# Design notes on a minibinder for a bacterial YlbF family regulator

Target, a YlbF family regulator: MTTLSPEIEQAARTLGQALRANPAVQAYLEAAQRVAADPEAADLEKQLYATYEALIARQQKGEQIPREEVEAFYALRDRFFSHPVVQERENALQPLKSLFLEAGVELSAPLGVDYTTLAQKG

Starting binder: SEKEELEKELEELEDNFAQFLKMAALFAEGLKEGGADDRMLDAFYEMFLRIVEGYFKKKAELEEKLKKYS

A model of the two together, with the target as the first chain:
Amino acid sequence: MTTLSPEIEQAARTLGQALRANPAVQAYLEAAQRVAADPEAADLEKQLYATYEALIARQQKGEQIPREEVEAFYALRDRFFSHPVVQERENALQPLKSLFLEAGVELSAPLGVDYTTLAQKG
Amino acid sequence: SEKEELEKELEELEDNFAQFLKMAALFAEGLKEGGADDRMLDAFYEMFLRIVEGYFKKKAELEEKLKKYS
Repeated sequence: MTTLSPEIEQAARTLGQALRANPAVQAYLEAAQRVAADPEAADLEKQLYATYEALIARQQKGEQIPREEVEAFYALRDRFFSHPVVQERENALQPLKSLFLEAGVELSAPLGVDYTTLAQKG
Repeated sequence: SEKEELEKELEELEDNFAQFLKMAALFAEGLKEGGADDRMLDAFYEMFLRIVEGYFKKKAELEEKLKKYS
């Protein structure tokens, strides 16, 4: 069973909190607020997550999901991600993916293996 | 022996990955406390899965090498 010192645990949490000050994170949060404020986009997102969660729960119970329900989920997903304010949020999100990769590298470095490099090369 | 070295390497990989999982979870909690929404957390988790894939590839490589000593 693996344990971390309290100081290391706090540093990981603090690193996550500190990323909020990054200008790319700030730009994302502003775009996300515009999605939440748009009634159509916010409703679509609520439906999308609720539908996704329901499908996952049924699959975990061993249920086979009818094709029509899977296709309906993808149609809902396409409709949501085609919305202009949602596209703006997605554009703002792209720089954060690189930042999260860097954070993952930083989190893995003290442990001696860069798991992200292995995944990219493989 | 080479077998013992590979077994130690596999054990270290498992220990290091377990510590990484805990640190990643705490980092995600920090993101959430800092205002991250579900979509941002999903993006972090997508990157997290790339690390998990790397772990599984390295583990499979070590296990394949160990088969030569069974």

Every structure and every effect below is computed, not measured: each effect is read from how a structure prediction model scores the interface.

## Helix 1 and helix 2 around Phe100

Variant 1 carries four mutations: Phe27→Leu in helix 1, and Asp38→Ser, Phe44→Met and Met47→Phe in helix 2. In the starting binder, Phe27 lies against the target's Leu15, Gly16, Leu19, Ala103 and Leu107. Phe44 touches the target's Phe100, Met47 touches Phe100 and Leu101, and Asp38 has no steady partner. The set is predicted to be severely damaging, so the starting binder remains the running best. The model no longer settles on a placement for the binder, which leaves no new contacts to read. Phe44→Met gives up an aromatic ring beside Phe100, which may contribute, but the four mutations cannot be separated.

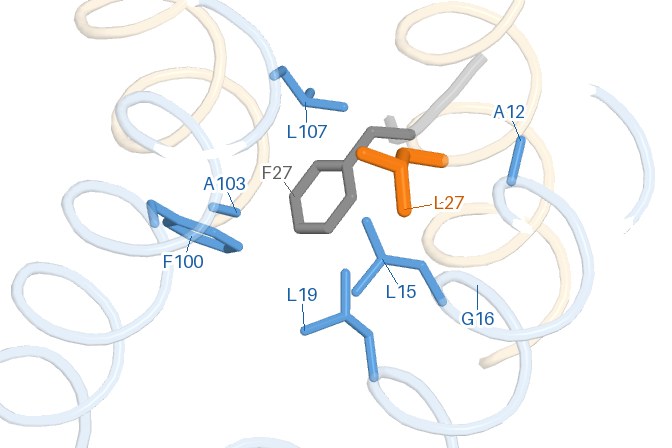
Phe27→Leu in close-up, with the old side chain in gray, the new one in orange and the target's Ala12, Leu15, Gly16, Leu19, Phe100, Ala103 and Leu107 in blue. The close-ups each come from a single predicted structure, whose polar contacts are dashed; the description keeps to bonds found in a majority of the models.

Variant 2 makes a single mutation, Asn16→Ser, in helix 1. Asn16 rests on the target's Leu111. The swap is predicted to be harmless, with no real change in either direction, and it is not carried forward. Ser16 still touches Leu111, adds Pro110, and its side chain hydrogen-bonds to the backbone of Pro110. Serine is smaller but also polar, which probably explains why so little changes.

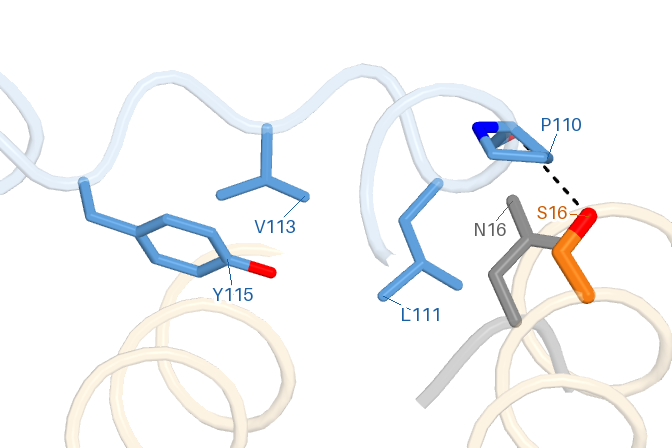
Asn16→Ser in close-up, with the target's Pro110, Leu111, Val113 and Tyr115.

Variant 3 combines Ala36→Lys and Asp37→Glu in the loop between the helices with Ala43→Arg in helix 2. Ala36 has no steady contact. Asp37 packs on the target's Tyr28 and hydrogen-bonds to it, while Ala43 sits against Leu93 and Phe100. A large loss is predicted, and the running best stays as it was. Again the binder has no reliable placement. Arg43 would bring bulk and charge to a greasy patch, a likely problem, though the loop mutations may share the blame.

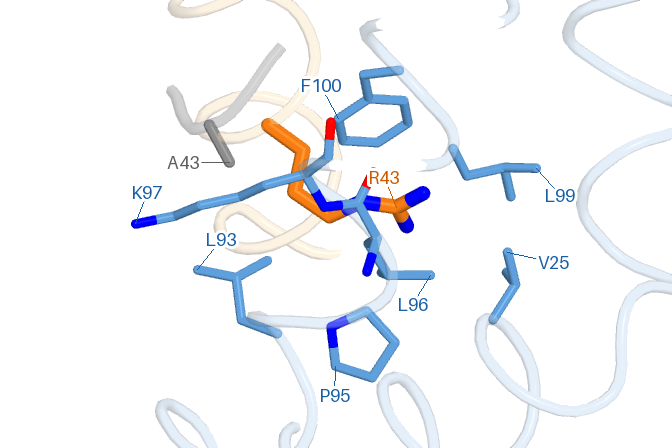
Ala43→Arg, laid onto the earlier design's pose, with the target's Val25, Leu93, Pro95, Leu96, Lys97, Leu99 and Phe100.

## Helix 1 beside Glu9 and Arg13

Variant 4 is Leu26→Lys, in helix 1. Leu26 touches only the target's Glu9. The variant is expected to be a stronger binder than the running best and replaces it, so Lys26 is carried forward. Lys26 now touches Arg13 as well as Glu9, and the binder's Leu13 gains Leu111. In exchange, two salt bridges disappear: Lys22 with the target's Glu9, and Glu29 with Arg13. A positive charge near Glu9 may help in this background, but the contacts do not settle the matter.

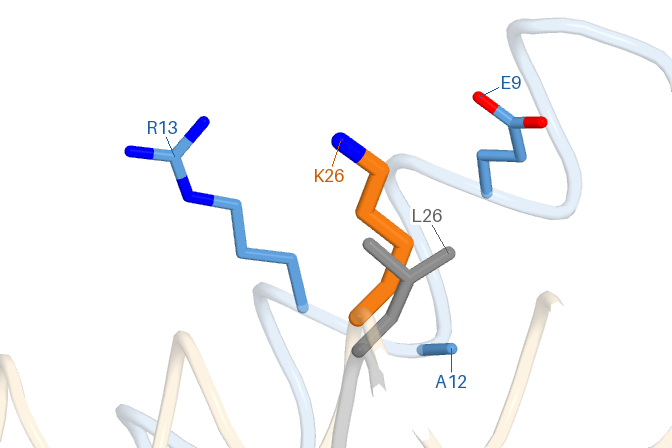
Leu26→Lys in close-up, with the target's Glu9, Ala12 and Arg13.

Variant 5 stays at the same position with Lys26→Arg. Lys26 touches the target's Glu9 and Arg13. The mutation is predicted to be tolerated, neither gain nor loss, and Lys26 is kept. Arg26 holds both contacts and forms a salt bridge with Glu9. The binder's Glu29 regains its salt bridge with Arg13, while its Glu46 loses one with the target's Lys97. Both side chains are long and positively charged, so a near-even result is unsurprising.

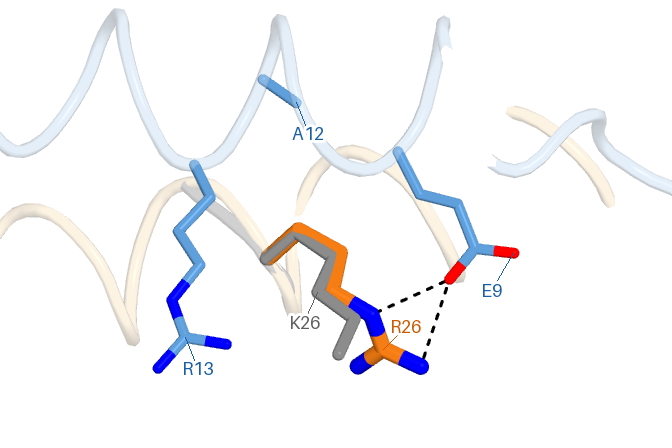
Lys26→Arg in close-up, with the target's Glu9, Ala12 and Arg13.

## Helix 2 at Leu101 and the loop at Tyr28

Variant 6 has Asp15→Asn, Asn16→Gln and Gly30→Ala in helix 1, plus Met47→Lys in helix 2. Asp15 has no steady contact. Asn16 touches Pro110 and Leu111, and its side chain hydrogen-bonds to the backbone of Pro110. Gly30 shares a backbone-to-backbone hydrogen bond with the target's Gln17, and Met47 packs on Phe100 and Leu101. The combination is predicted to be highly damaging and is dropped. No dependable placement emerges. Lys47 would set a positive charge among greasy neighbors, one plausible cause among four mutations.

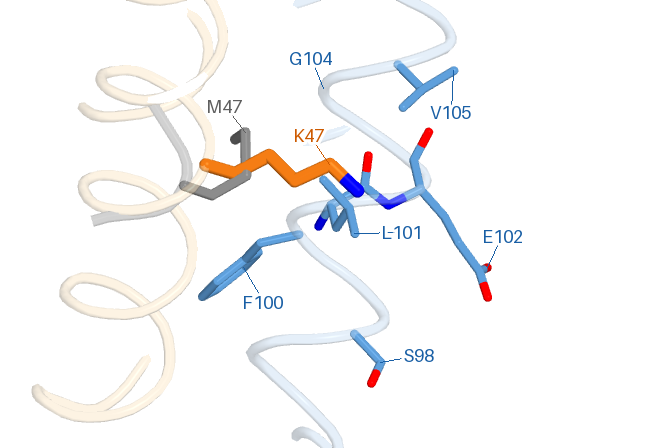
Met47→Lys, laid onto the earlier design's pose, with the target's Ser98, Phe100, Leu101, Glu102, Gly104 and Val105.

Variant 7 brings Met23→Ala in helix 1 together with Ala43→Val, Met47→Gln and Gly54→Pro in helix 2. Met23 touches the target's Leu4, Ile8 and Leu107; Ala43 touches Leu93, Lys97 and Phe100; Met47 touches Phe100 and Leu101; Gly54 has only faint contact with Val113 and Leu118. The variant is predicted to be advantageous, a plain gain, and all four mutations join the running best. Ala23 keeps only light contact, and Pro54 has none that is steady. Val43 holds all three of its neighbors, while Gln47 meets Lys97 and Phe100. The binder's Ile51 gains Leu101, but Leu13 loses Leu111 and Asn16 loses Pro110. Val43 offers more greasy surface than alanine, which may help; the gain still belongs to the group.

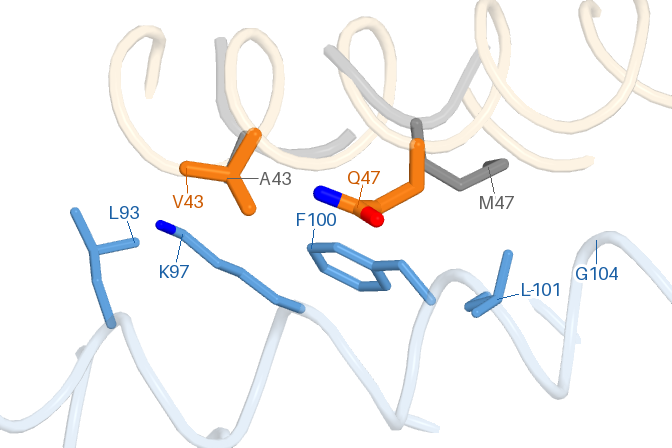
Ala43→Val and Met47→Gln in close-up, with the target's Leu93, Lys97, Phe100, Leu101 and Gly104.

Variant 8 pairs Gly30→Ser in helix 1 with Asp37→Leu in the loop. Gly30 has its backbone hydrogen bond with Gln17, and Asp37 both packs on and hydrogen-bonds to the target's Tyr28. A large loss is predicted, and both mutations are discarded. The binder has no trustworthy placement. Leucine's side chain cannot form the hydrogen bond that aspartate makes, a likely contributor, although Ser30 is not cleared.

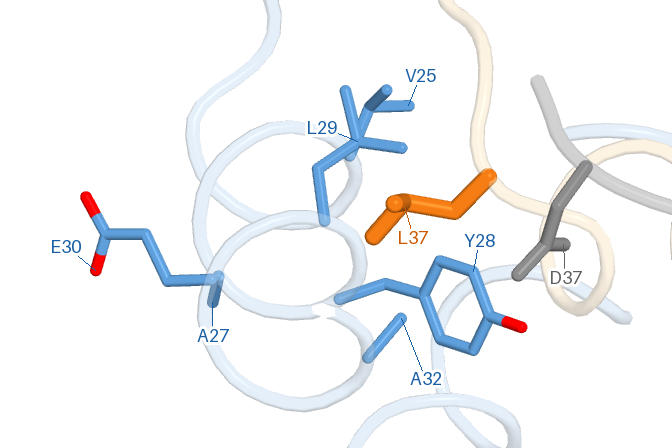
Asp37→Leu, laid onto the earlier design's pose, with the target's Val25, Ala27, Tyr28, Leu29, Glu30 and Ala32.

## The Thr2 and Gly122 ends of the target

Variant 9 joins Ala18→Asp in helix 1 to Lys58→Arg in helix 2. Ala18 rests on the target's Thr2, and Lys58 on Leu118. This pair is expected to be a stronger binder, and both mutations are carried forward. Asp18 has only slight contact with Thr2. Arg58 stays on Leu118, and its side chain hydrogen-bonds to the backbone of Gly122. That added bond may account for some of the gain, but the pair is not split.

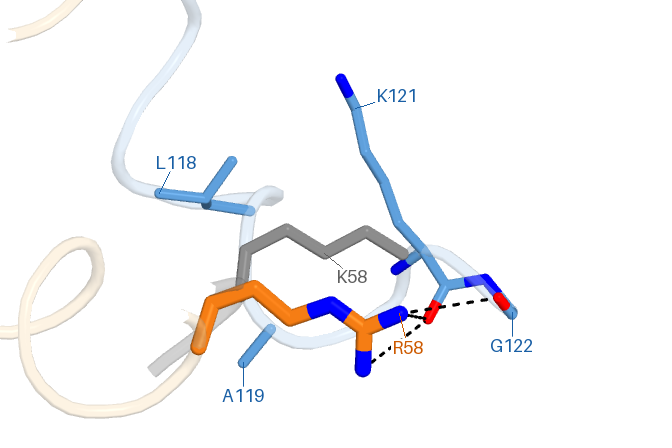
Lys58→Arg in close-up, with the target's Leu118, Ala119, Lys121 and Gly122.

Variant 10 tests Gln19→Lys and Phe27→Ile, both in helix 1. Gln19 touches the target's Thr2, Leu4 and Leu111. Phe27 touches Ala12, Leu15, Gly16, Leu19, Ala103 and Leu107. Together they are predicted to be harmful, and the running best is unchanged. Lys19 loses Leu111, and Ile27 keeps only Ala12. Ala23 gains Leu107 and Met40 gains Leu29, while Val43 loses Phe100 and Arg58 loses Leu118. A charged lysine may suit the ground near Leu111 poorly, but this pair alone cannot show which mutation costs more.

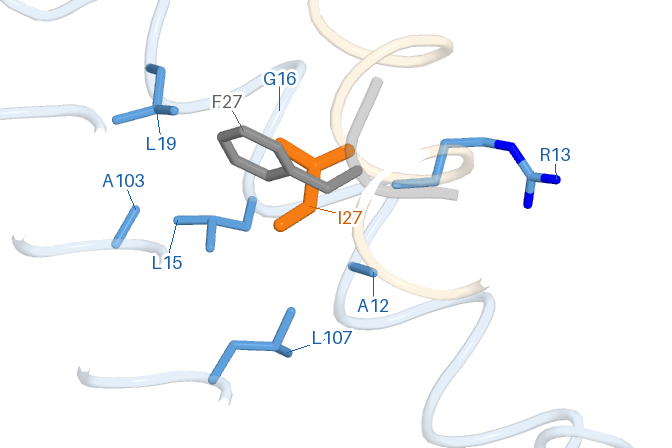
Phe27→Ile in close-up, with the target's Ala12, Arg13, Leu15, Gly16, Leu19, Ala103 and Leu107.

## From Thr2 to Tyr115

Variant 11 contains Asp15→Asn and Lys26→Leu in helix 1, and Ile51→Val in helix 2. Asp15 has faint contact with Thr2, Lys26 touches the target's Glu9, and Ile51 packs on Leu101, Gly104 and Tyr115. The variant is expected to be a weaker binder and is set aside. Asn15 and Leu26 keep their old contacts. Val51 keeps only Gly104, though Gln47 picks up Leu101. Valine is smaller than isoleucine, which fits the lost contacts, but whether that causes the setback is unclear.

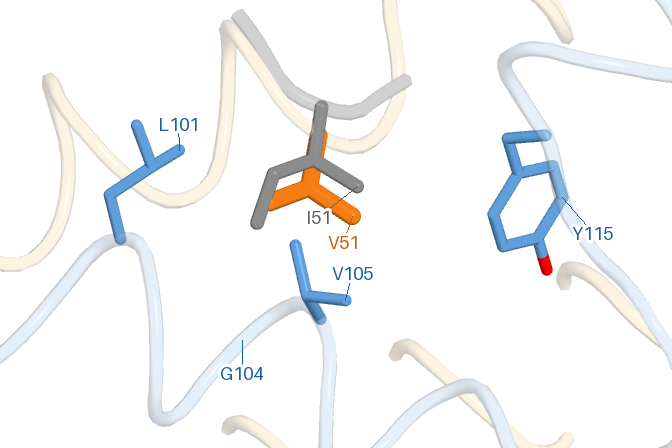
Ile51→Val in close-up, with the target's Leu101, Gly104, Val105 and Tyr115.

Variant 12 retains Lys26→Leu and Ile51→Val but pairs them with Gln19→Lys. The old residues touch Glu9 (Lys26), Leu101, Gly104 and Tyr115 (Ile51), and Thr2, Leu4 and Leu111 (Gln19). The prediction is a loss, so none is kept. Lys19 again gives up Leu111, Leu26 stays on Glu9, and Val51 holds Gly104 and Tyr115. Arg58 also loses Leu118. The charge at position 19 is again a possible burden, still not isolated.

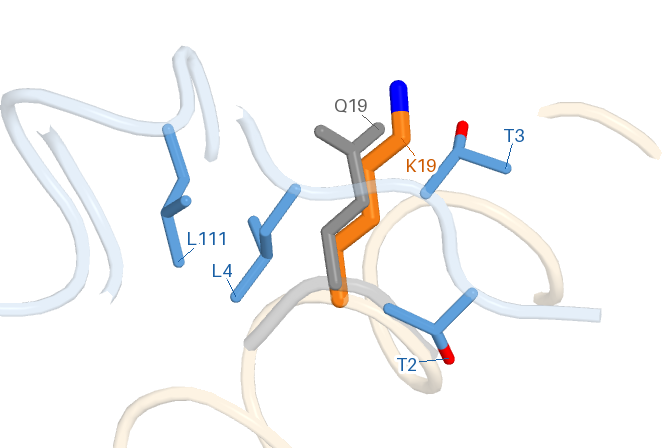
Gln19→Lys in close-up, with the target's Thr2, Thr3, Leu4 and Leu111.

Variant 13 places four mutations in helix 1: Phe17→Met, Gln19→Asn, Lys26→Asn and Leu31→Glu. Phe17 has slight contact with Tyr115, Gln19 touches Thr2, Leu4 and Leu111, Lys26 touches Glu9, and Leu31 packs on Gly16, Leu19 and Phe100. The set is predicted to be very damaging and is rejected. The binder's placement is lost. Glu31 would put a negative charge beside Leu19 and Phe100, a probable contributor, though not a proven one.

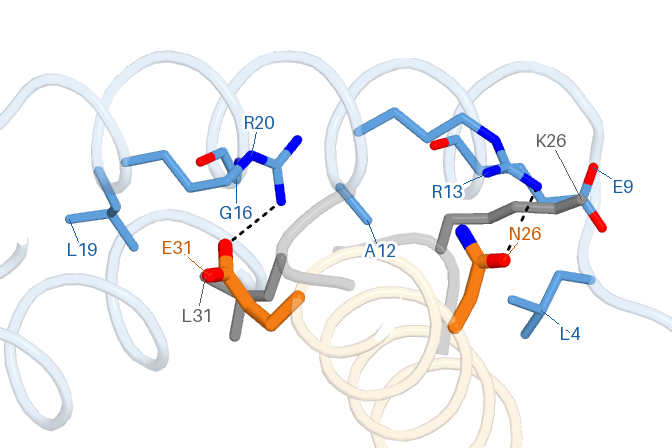
Leu31→Glu and Lys26→Asn in close-up, with the target's Leu4, Glu9, Ala12, Arg13, Gly16, Leu19 and Arg20.

Variant 14 returns to Gln19→Lys and Phe27→Ile, now with Asp15→Asn. In the running best, Asp15 lightly meets Thr2, Gln19 reaches Thr2, Leu4 and Leu111, and Phe27 has its six neighbors from Ala12 to Leu107. The trio is predicted to be harmful, and the running best stands. Asn15 packs more firmly on Thr2, Lys19 loses Leu111 once more, and Ile27 holds Ala12 and Leu15. Better contact at position 15 evidently does not rescue the set.

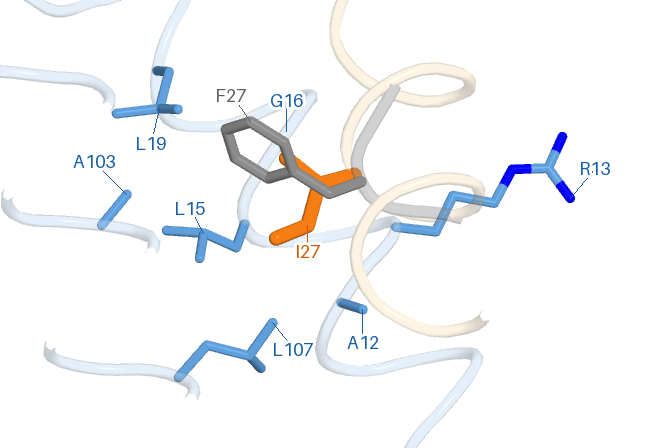
Phe27→Ile in close-up, beside the target's Ala12, Arg13, Leu15, Gly16, Leu19, Ala103 and Leu107.

## Glu9, Tyr28 and the Leu15 patch

Variant 15 couples Lys26→Val in helix 1 with Asp37→Phe in the loop. Lys26 touches Glu9; Asp37 packs on Tyr28 and hydrogen-bonds to it. The pair is predicted to be severely harmful and goes no further. This time the contacts can be read: Val26 touches Glu9, Ala12 and Arg13, while Phe37 leaves Tyr28 for Leu29. Phenylalanine's side chain cannot replace the lost hydrogen bond, so position 37 is the likelier culprit.

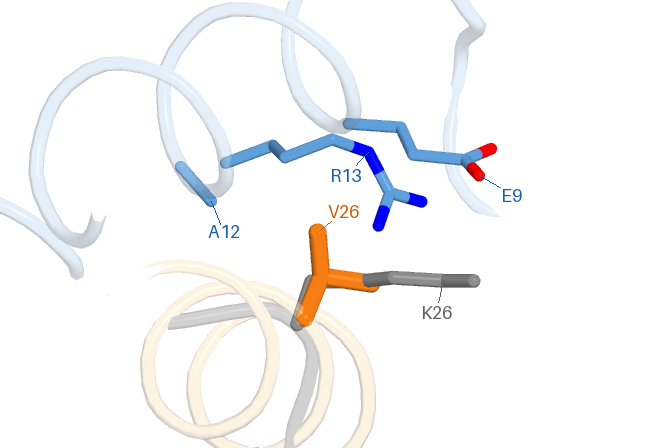
Lys26→Val in close-up, with the target's Glu9, Ala12 and Arg13.

Variant 16 tests Phe27→Ile alone. Phe27 touches Ala12, Leu15, Gly16, Leu19, Ala103 and Leu107. On its own the mutation is predicted to be harmless, with no clear change, and Phe27 stays. Ile27 keeps Ala12 and Leu15, while Ala23 takes up Leu107 and the backbone of Asn16 hydrogen-bonds to Tyr115. Isoleucine is still greasy, and these new contacts may offset the lost ones. Since adding Gln19→Lys to this same mutation gave a predicted loss, Lys19 now looks like the burden in that pair.

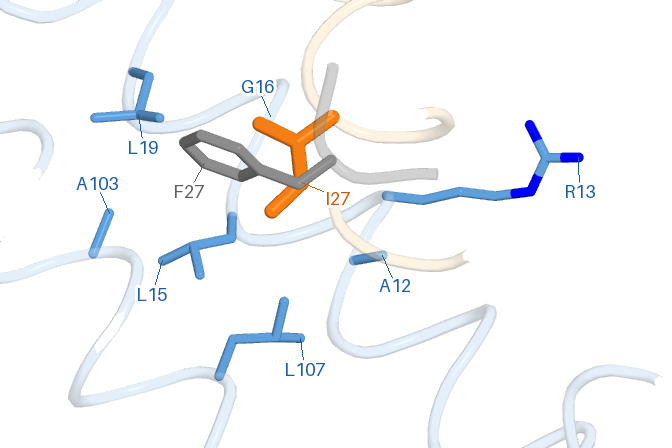
Phe27→Ile as a single mutation, with the target's Ala12, Arg13, Leu15, Gly16, Leu19, Ala103 and Leu107.

Variant 17 tests Lys26→Leu alone. Lys26 touches Glu9. The mutation is predicted to be tolerated, about even with the running best, and is not adopted. Leu26 still touches Glu9, and Phe27 loses Ala12. Leucine was the weaker choice here in the starting binder, so the value of lysine seems to depend on the surrounding sequence.

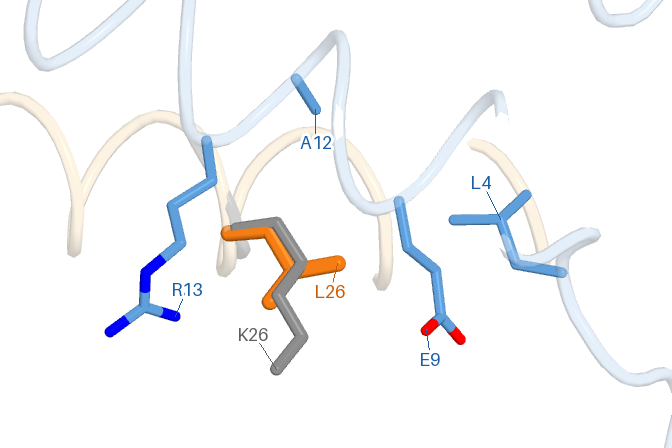
Lys26→Leu in close-up, with the target's Leu4, Glu9, Ala12 and Arg13.

Variant 18 unites Phe27→Ile in helix 1 with Ile51→Val and Tyr55→Leu in helix 2. Phe27 has the same six neighbors, Ile51 packs on Leu101, Gly104 and Tyr115, and Tyr55 packs on Tyr115. The trio is expected to be a stronger binder, and all three mutations are carried forward. Ile27 keeps Ala12 and Leu15, Val51 trades Leu101 for Val105, and Leu55 adds Leu118. The binder's Glu9 also forms a salt bridge with the target's Lys121, while Gln19 loses Thr2 and Leu111. Leu55's greasy contact with Leu118 may help. Ile27 was neutral alone, so the gain comes from the other two or from the combination.

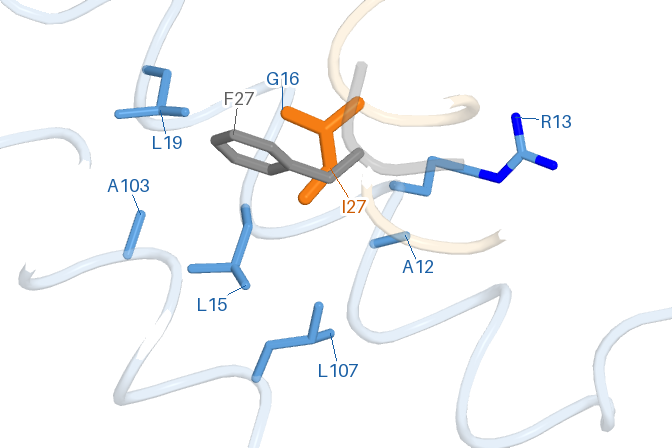
Phe27→Ile in the triple mutant, with the target's Ala12, Arg13, Leu15, Gly16, Leu19, Ala103 and Leu107.

## The assembled interface

Variant 18 is the overall best, and is predicted to be a far stronger binder than the starting design.

Final binder: SEKEELEKELEELEDNFDQFLKAAAKIAEGLKEGGADDRMLDVFYEQFLRVVEPLFKRKAELEEKLKKYS

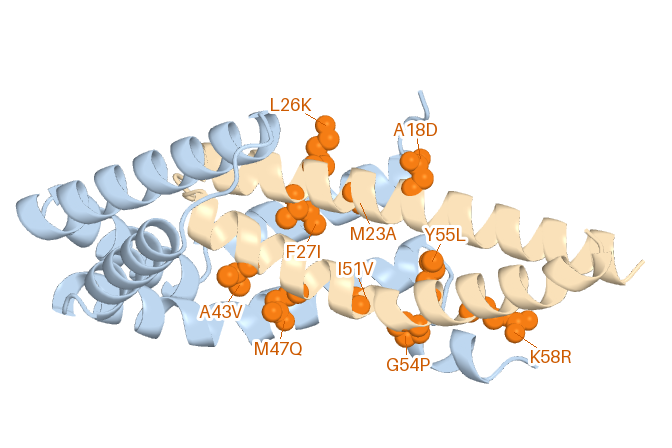
The whole final complex, with the target in pale blue, the binder in pale orange and the side chains that differ from the start as orange spheres.

## What this target wants from a binder

The predictions favor a greasy center with selected polar contacts around it. In helix 2, Met40, Val43, Phe44 and Phe48 gather around the target's Phe100 region, and Val51 and Leu55 meet Tyr115. Position 43 does well with a modest greasy side chain; arginine appears only in a failed set. Position 47 accepts glutamine, while lysine and phenylalanine each appear in failed sets.

In helix 1, position 27 needs a greasy side chain, and isoleucine serves as well as phenylalanine. Leu31 faces Phe100, where a negative charge is best avoided. Position 26 is forgiving: lysine, arginine and leucine come out about even in the backgrounds where they were compared after the first gain. Gln19 is worth keeping, since all three variants with Lys19 are predicted to be worse.

Asp37 deserves the most caution. Glutamate, leucine and phenylalanine there all accompany large predicted losses, always alongside other mutations, so preserving its contact with Tyr28 is the safer choice. Gly30 merits similar care, with the same doubt. At the far end, arginine at position 58 is favored beside Leu118, though its benefit was never separated from that of Asp18.